Editing a minibinder against leukocyte cell-derived chemotaxin-2

The starting design is a 65-residue helical minibinder that rests its second and fourth helices and its C-terminal tail against a loop-rich surface of leukocyte cell-derived chemotaxin-2 from Clupeocephala. Every structure here, and every gain, loss or lack of change, is a computed estimate rather than a measurement.

Target sequence: MFGQLCSGNSSNRRRTSDSWGQGKYGAGRQERTHQGLDIVCNDGATVYAPFNVKLNGKVIVYTDPKKAAINEGINLSGEGLCFKLFYVKPDKYSGEVKKGQRIGTMLPMQSVYPGITSHIHVQMCDKSDPTKFF

Starting design: MTAQEKKAIAFMKKFKMFRNKSDEELLKLFKLQVSEKYKKALYAALEAGDSRAARRVIAESFTPQ

Predicted structure:
Amino acid sequence: MFGQLCSGNSSNRRRTSDSWGQGKYGAGRQERTHQGLDIVCNDGATVYAPFNVKLNGKVIVYTDPKKAAINEGINLSGEGLCFKLFYVKPDKYSGEVKKGQRIGTMLPMQSVYPGITSHIHVQMCDKSDPTKFF
Amino acid sequence: MTAQEKKAIAFMKKFKMFRNKSDEELLKLFKLQVSEKYKKALYAALEAGDSRAARRVIAESFTPQ
Repeated sequence: MFGQLCSGNSSNRRRTSDSWGQGKYGAGRQERTHQGLDIVCNDGATVYAPFNVKLNGKVIVYTDPKKAAINEGINLSGEGLCFKLFYVKPDKYSGEVKKGQRIGTMLPMQSVYPGITSHIHVQMCDKSDPTKFF
Repeated sequence: MTAQEKKAIAFMKKFKMFRNKSDEELLKLFKLQVSEKYKKALYAALEAGDSRAARRVIAESFTPQ
């Protein structure tokens, strides 16, 4: 069970739908499907460890330089899970963080996707559906 | 707004995610989200009538993860 990921969102509310798409796993992405689950998180909010985690290095989300402002995330493991959080600038890229402690900061998603519901994208390492852990 | 930009914006309106946006809004998004490399690819695809290539550029530039 994932604990609170984002300050201001104690229940891990999901992104539902906006002009840019839907937040659920499996939602359409033009010719592909959504490979994660979107958890509402305001730009600049604090991101927390959902349980005790090991930080396993930086995620690069995009190759497009126009996405540079939100082009970070963190690889994580804990509770037998391997997963990634996109759109998070971590304070550090290795070591451990205990449940409820700060991992880093939500990146400014509005600067790239105006009008989107700002969110953390949670993706399992094997791209399976994360929904059952929420 | 250039003639190439006008063509690009007209093409963008074929996508559901852009149908309710004004030309001014679409121009801002185009400038914000499409790299110079991808702008050149889009303009070339539109000149050639290659709708599949043009559609791919737009999808790759704008579709969120």

The binder's Met17, Leu29, Phe62 and Pro64 gather around target Trp20, while its Leu29 and Leu32 cover target Pro114. In the tail, Thr63 lies along target Arg29 and Gln30, and Gln65 reaches target Val61, Tyr62 and Phe86. Each variant is compared with the template, the best design so far, and edits always refer to binder positions.

Q: What does p.Leu29Ala/p.Phe62Leu do?

A: The calculation disfavors it. Binder Leu29 in helix 2 and Phe62 in helix 4 both lean on target Trp20, and Leu29 also meets Pro114. Shrinking both probably removes useful nonpolar surface, though the variant cannot be placed reliably enough to check.

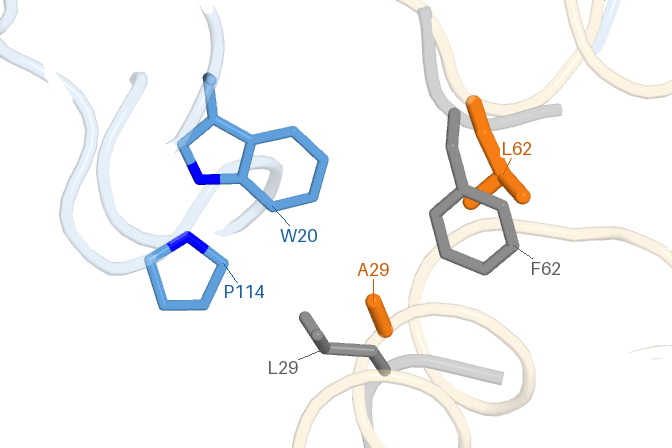
Binder edits p.Leu29Ala/p.Phe62Leu near target Trp20 and Pro114, with old side chains gray, new ones orange and target residues blue. The close-ups each come from a single predicted structure, whose polar contacts are dashed; the discussion ignores those that don't recur across predictions.

Q: How does p.Gln33Glu/p.Val34Leu/p.Ala59Tyr compare?

A: It scores below the template, and its placement is uncertain. Binder Gln33 hydrogen-bonds to target Lys67 and the Val112 backbone, and glutamate lacks its amide donor. Tyrosine also adds bulk where binder Ala59 meets target Gln30, while binder Val34 only grazes target Lys66. No single edit can be blamed.

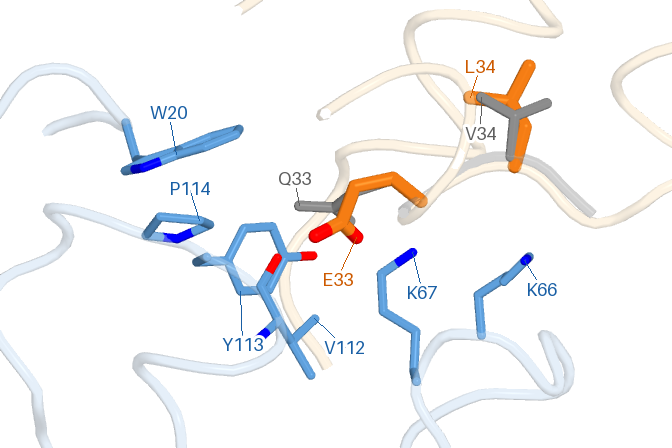
Binder edits p.Gln33Glu/p.Val34Leu, laid onto the template's pose, near target Lys66, Lys67 and Val112.

Q: What follows from p.Val34Asp/p.Pro64Asp?

A: The modelled interaction gets much weaker, with no dependable binding geometry. Binder Pro64 nestles against target Trp20, Tyr113 and Ile116, and its backbone bonds to Arg29 and Arg32. Replacing that rigid, nonpolar ring with a charge seems costlier than changing the peripheral binder Val34.

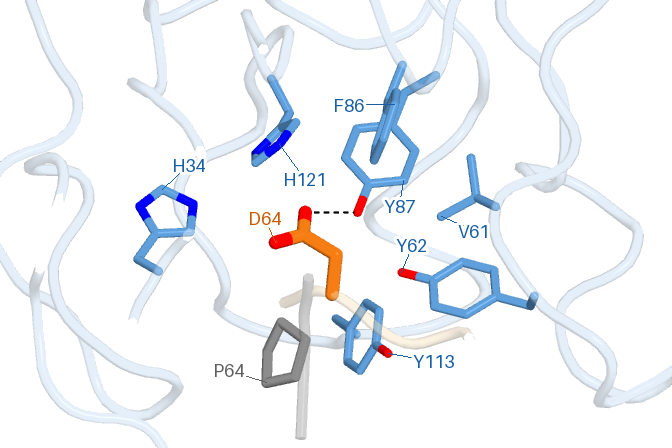
Binder edit p.Pro64Asp near target Tyr62, Tyr87 and Tyr113.

Q: Where does p.Lys21Ala/p.Gln33Asn stand?

A: It is inferior by the score. Binder Lys21, in a loop, merely brushes target Ser19. Asparagine keeps the amide of binder Gln33 but is a carbon shorter, so it may fall short of target Lys67 and Val112. The model is too uncertain to confirm this.

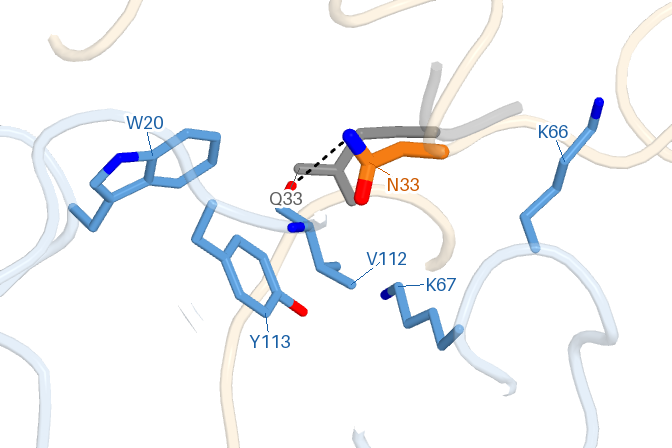
Binder edit p.Gln33Asn near target Lys67, Val112 and Tyr113.

Q: What is the effect of p.Tyr38Arg/p.Ser61Ala?

A: It is strongly favored by the calculation and becomes the template. In helix 3, binder Tyr38 has no lasting target contact, whereas Arg38 forms a salt bridge with target Asp64. Binder Ala61 keeps serine's backbone hydrogen bond to target Lys67, although binder Lys31 loses its bond to target Lys66. The charge pair is the likeliest source of the gain, but helix-friendly alanine may contribute.

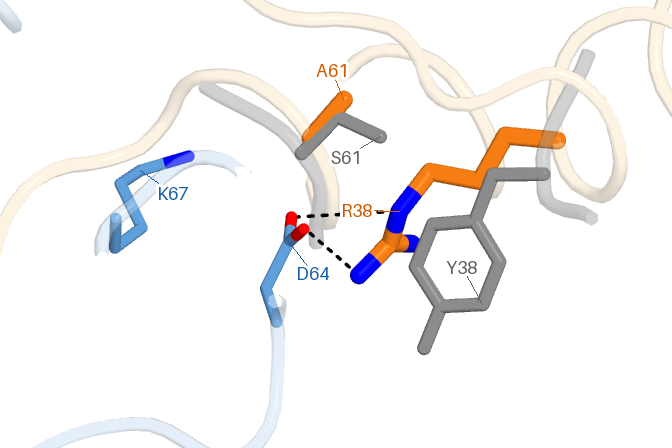
Binder edits p.Tyr38Arg/p.Ser61Ala near target Asp64 and Lys67.

Q: How does the tail respond to p.Thr63Ser/p.Gln65Ile?

A: The pair is predicted to destabilize the complex greatly. Without threonine's methyl group, binder Ser63 only skims target Arg29 and Gln30. Binder Ile65 keeps glutamine's contacts and adds target His121. However, binder Pro64 leaves target Trp20 and binder Arg38 sits close to the like-charged target Lys67, suggesting a less comfortable fit overall.

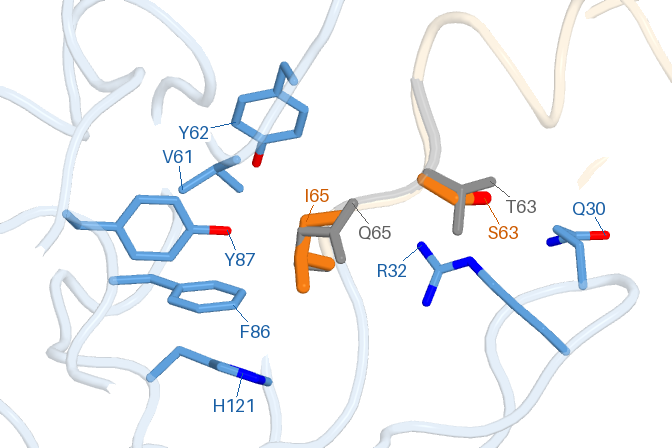
Binder edits p.Thr63Ser/p.Gln65Ile near target Gln30, Val61, Phe86 and His121.

Q: What happens with p.Ala59Arg/p.Pro64Met?

A: It scores far below the template. Binder Arg59 gains a salt bridge to target Glu31, and Met64 keeps proline's contacts with target Trp20, Tyr113 and Arg32. Binder Thr63, though, trades its fit against target Arg29 and Gln30 for a backbone bond to Tyr113. Losing proline's stiffness may let the tail shift.

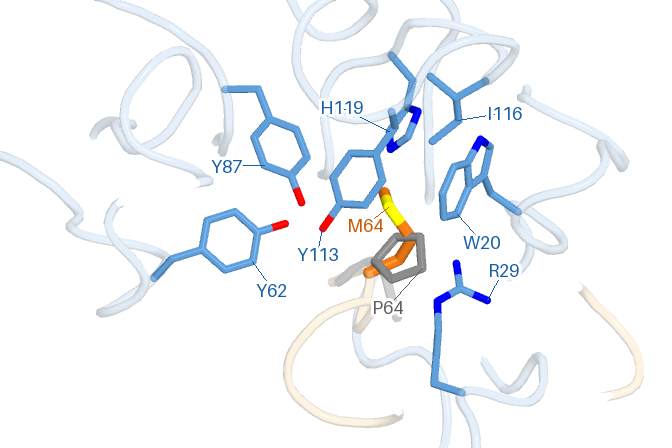
Binder edit p.Pro64Met near target Trp20, Arg29 and Tyr113.

Q: How does p.Phe15Ser/p.Thr63Ser fare?

A: The calculation heavily disfavors it. Both loop residues give up contact with target Gln30, position 63 also leaves target Arg29, and binder Phe18 comes off target Trp20. New backbone bonds from binder Ser63 to target Tyr113, and from binder Gln65 to target Tyr62 and Tyr87, apparently cannot replace the lost packing.

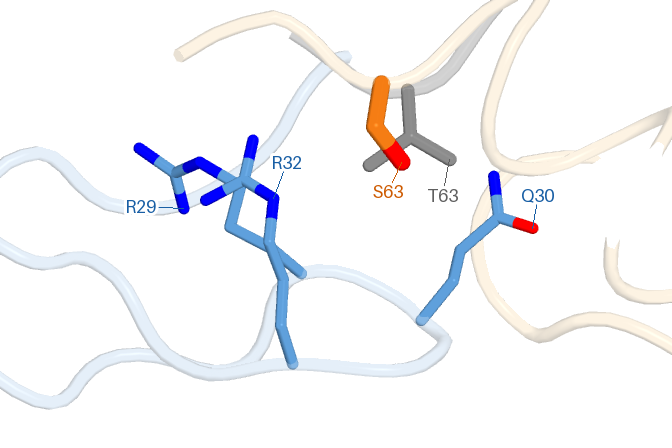
Binder edit p.Thr63Ser near target Arg29, Gln30 and Arg32.

Q: What comes of p.Phe15Ile/p.Ala59Glu?

A: The modelled interaction weakens sharply. Binder Ile15 loses phenylalanine's contact with target Gln30, while binder Glu59 keeps alanine's, and binder Lys31 regains its bond to target Lys66. These modest changes do not explain so large a drop, though an acid near target Glu31 could be unwelcome.

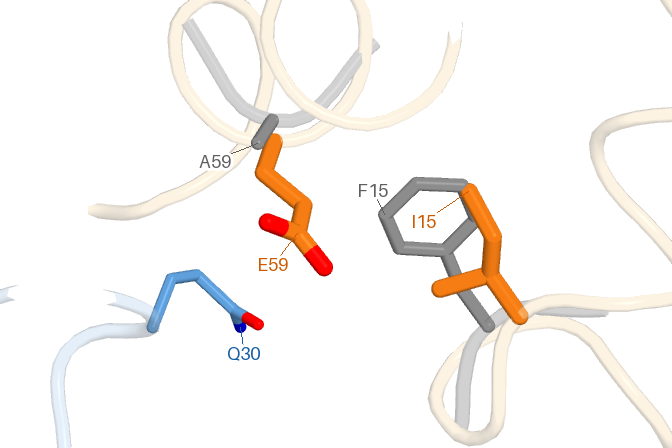
Binder edits p.Phe15Ile/p.Ala59Glu near target Gln30.

Q: What does the calculation make of p.Gln33Asn/p.Ser35Gln/p.Thr63Gln?

A: It is far inferior by the score, and no trustworthy arrangement emerges. Binder Ser35 hardly meets target Lys66, so suspicion falls on the other edits. One shortens the side chain that reaches target Lys67 and Val112, and the other replaces the compact, branched threonine beside target Arg29 and Gln30.

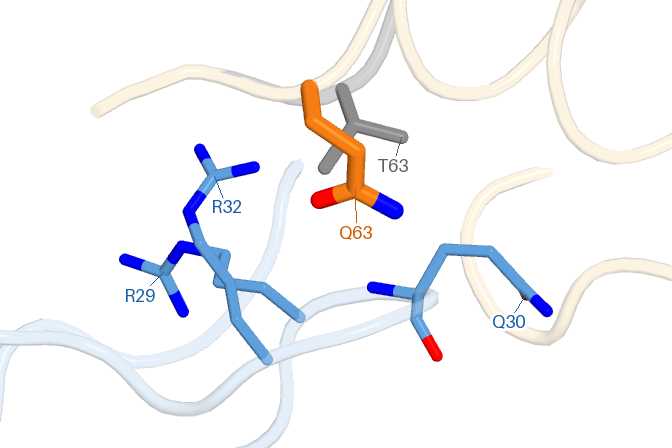
Binder edit p.Thr63Gln near target Arg29, Gln30 and Arg32.

Q: What about p.Gln33Ile/p.Phe62Ile?

A: It scores above the template and replaces it. Binder Ile33 gives up glutamine's hydrogen bonds and settles against target Trp20 and Tyr113, while binder Ile62 stays on Trp20. Backbone bonds appear from binder Lys31, Thr63 and Gln65 to target Lys66, Tyr113 and Tyr62, respectively. Binder Phe15, Phe18 and Leu29 lose their respective contacts with target Gln30, Trp20 and Pro114. Nonpolar cover for the aromatic rings plausibly outweighs these losses, though neither edit is tested alone.

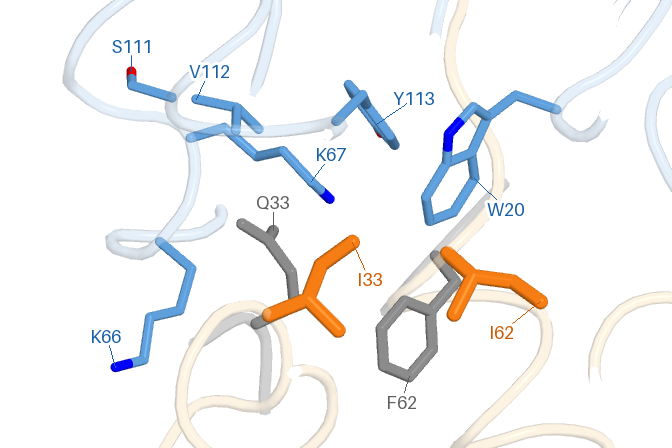
Binder edits p.Gln33Ile/p.Phe62Ile near target Trp20, Lys67 and Tyr113.

Q: How does p.Leu32Val/p.Ala61Asp turn out?

A: It is predicted to be strongly destabilizing, and its docking is unresolved. Valine may be too short to reach target Pro114 as binder Leu32 does. Aspartate is poor at supporting helices and could disturb the end of helix 4, where the binder's backbone bonds to target Lys67.

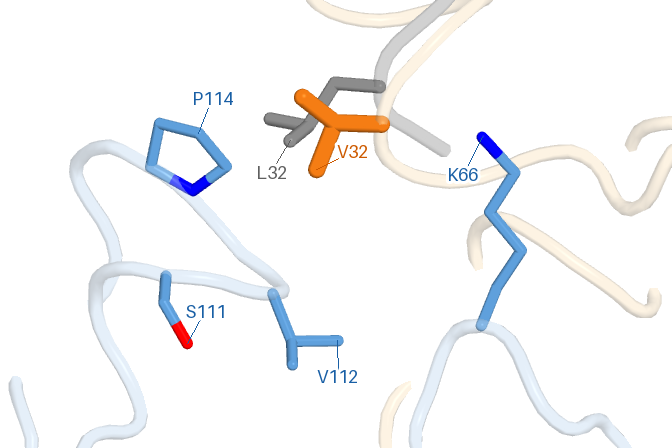
Binder edit p.Leu32Val near target Val112 and Pro114.

Q: What results from p.Leu32Tyr/p.Ser35Ile?

A: The variant scores well below the template and has no reliable placement. Tyrosine may crowd target Pro114, while isoleucine puts nonpolar bulk where binder Ser35 skirts target Asp64, Pro65 and Lys66. Together with the valine result, this hints that position 32 needs leucine's size, although both variants carry a second edit.

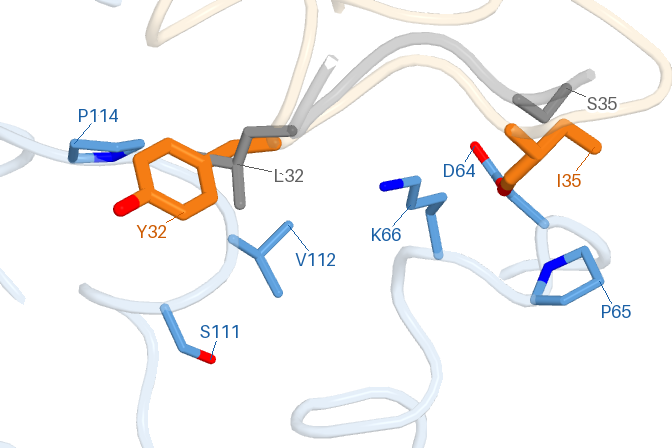
Binder edits p.Leu32Tyr/p.Ser35Ile near target Asp64, Lys66 and Pro114.

Q: How is p.Lys31Arg/p.Arg38Gln judged?

A: It is strongly disfavored by the calculation. Binder Arg31 preserves lysine's backbone bond to target Lys66, but neutral Gln38 loses the salt bridge and scarcely reaches target Asp64. Binder Gln65 also loses its bond to target Tyr62. The missing charge pair is the most plausible cause.

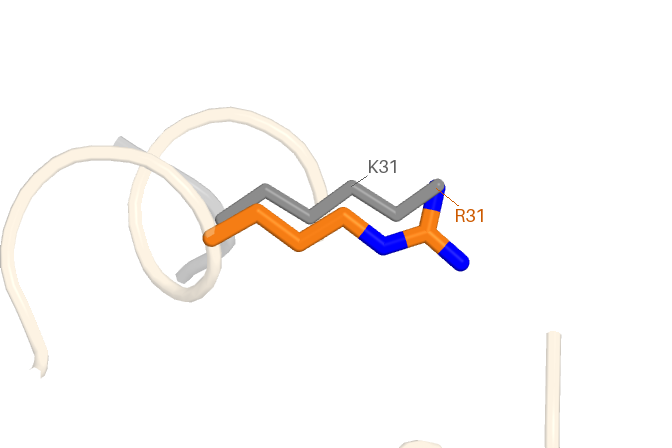
Binder edit p.Lys31Arg, with no target residue close enough to be drawn.

Q: What is the outcome of p.Arg38Gln/p.Gln65Glu?

A: The modelled interaction becomes far weaker. Binder Glu65 adds a salt bridge to target Arg32 and backbone bonds to His34 and Tyr87, but binder Gln38 again gives up the bridge to target Asp64. Two large drops sharing p.Arg38Gln suggest that this bridge matters greatly.

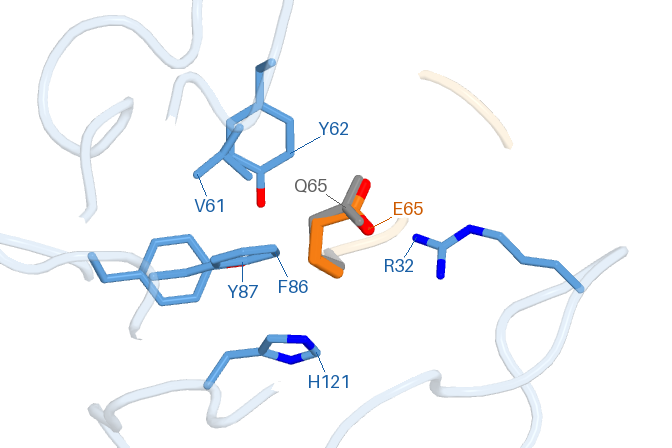
Binder edit p.Gln65Glu near target Arg32, Tyr62 and Tyr87.

Q: Where does p.Ile33Met/p.Ala44Ser/p.Gln65Glu land?

A: It is predicted to stabilize the complex and is carried forward as the template. With Arg38 retained, binder Glu65 pairs with target Arg32 and still rests against Val61, Tyr62 and Phe86, while its backbone bond moves from Arg29 to Tyr87. Binder Met33 keeps contact with target Trp20 and Tyr113, and binder Ser44 in helix 3 has no persistent partner. Binder Leu29 regains target Pro114 as binder Ile62 eases off target Trp20. The added salt bridge is a reasonable explanation, but methionine may share the credit.

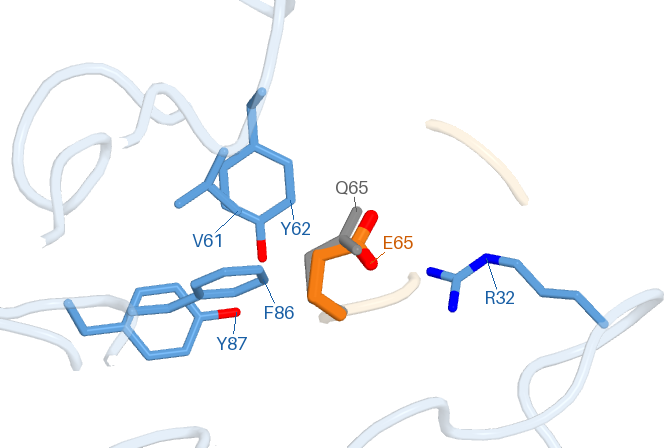
Binder edit p.Gln65Glu near target Arg32, Val61 and Phe86.

Q: How does p.Ala61Phe/p.Pro64His/p.Glu65Gln perform?

A: It is greatly inferior by the score, with no well-defined binding mode. The edits add bulk near target Lys67, remove the proline lying against target Tyr113 and Ile116, and neutralize the partner of target Arg32. Any of these could contribute.

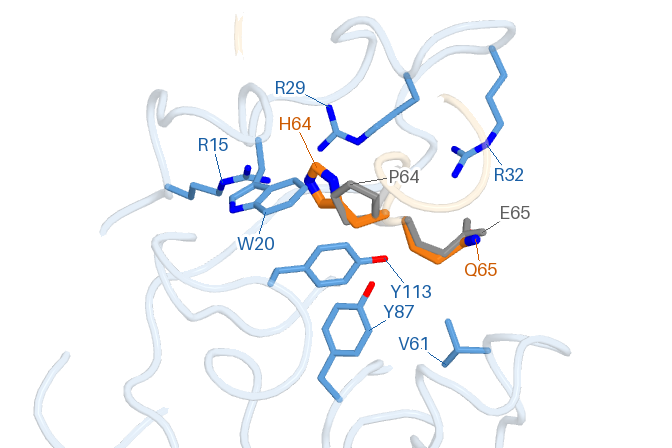
Binder edits p.Pro64His/p.Glu65Gln near target Arg29, Arg32 and Tyr113.

Q: What does p.Val34Lys/p.Ile62Gly/p.Pro64Asn bring?

A: It is predicted to destabilize the complex severely, and its position is uncertain. Binder Val34 and Ile62 touch the target only lightly, but lysine brings a like charge toward target Lys66. Glycine in helix 4 and asparagine in place of proline probably loosen the tail as well.

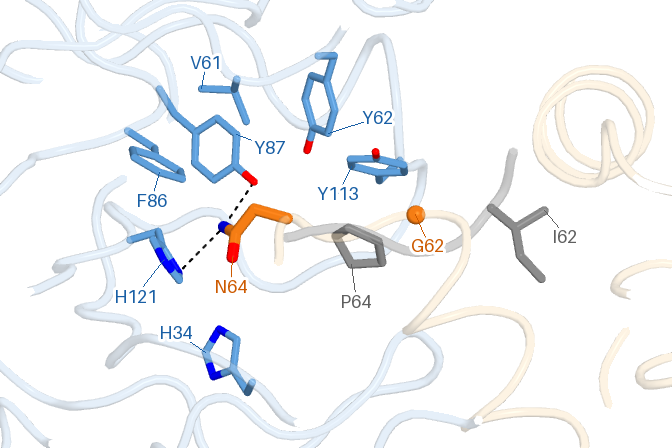
Binder edits p.Ile62Gly/p.Pro64Asn near target Tyr62, Tyr87 and Tyr113.

Q: How does p.Phe15Met/p.Ala61Val/p.Pro64Ser compare?

A: It scores far below the template. Binder Met15 loses a faint contact with target Gln30, and binder Val61 keeps the backbone bond to target Lys67. Binder Ser64 gains a backbone bond to target Arg32 but loses Ile116. Binder Ile62 returns to target Trp20, and binder Glu65 swaps its bond to target Tyr62 for bonds to Arg29 and His34. Extra hydrogen bonds seem a poor substitute for proline's shape and rigidity.

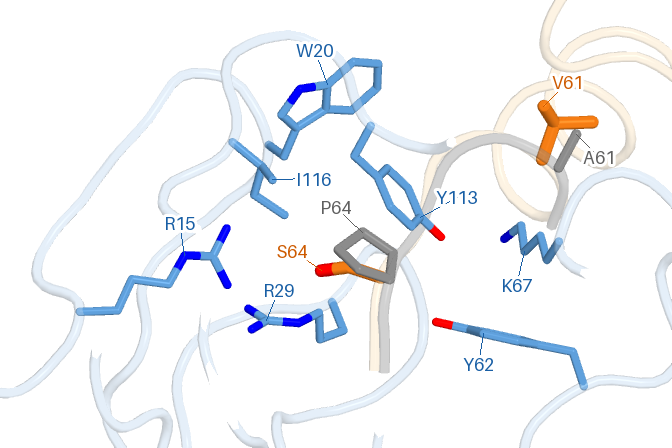
Binder edits p.Ala61Val/p.Pro64Ser near target Lys67, Tyr113 and Ile116.

The best design overall carries p.Gln33Met/p.Tyr38Arg/p.Ala44Ser/p.Ser61Ala/p.Phe62Ile/p.Gln65Glu. It scores far above the starting design, and its interface is predicted with confidence.

Final design: MTAQEKKAIAFMKKFKMFRNKSDEELLKLFKLMVSEKRKKALYSALEAGDSRAARRVIAEAITPE

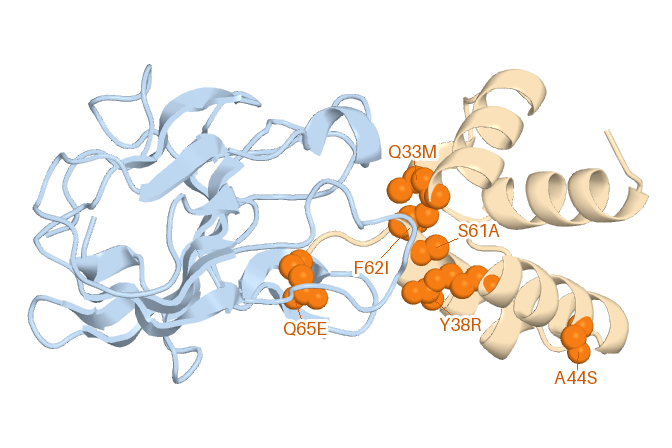
The whole final complex, with the target pale blue, the binder pale orange and side chains that differ from the start as orange spheres.

Against this target, the predictions favor a nonpolar patch supported by salt bridges. Binder Met17, Leu29, Leu32 and a methionine or isoleucine at position 33 cover target Trp20, Tyr113 and Pro114. Binder Arg38 facing target Asp64 is the best-supported charge pair, and binder Glu65 facing target Arg32 appears useful alongside it. The calculations also favor small residues at binder positions 59 and 61, beside target Gln30 and Lys67, and a tail that keeps Thr63 along target Arg29 and Gln30 and Pro64 against target Tyr113 and Ile116.

The predictions discourage replacing binder Phe15, Thr63 or Pro64, resizing Leu32, neutralizing Arg38, or putting asparagine or glutamate at position 33. Because every variant combines edits, each of these preferences is an inference. Extra hydrogen bonds or salt bridges do not rescue a modelled complex that gives up the tail's fit or the bridge to target Asp64.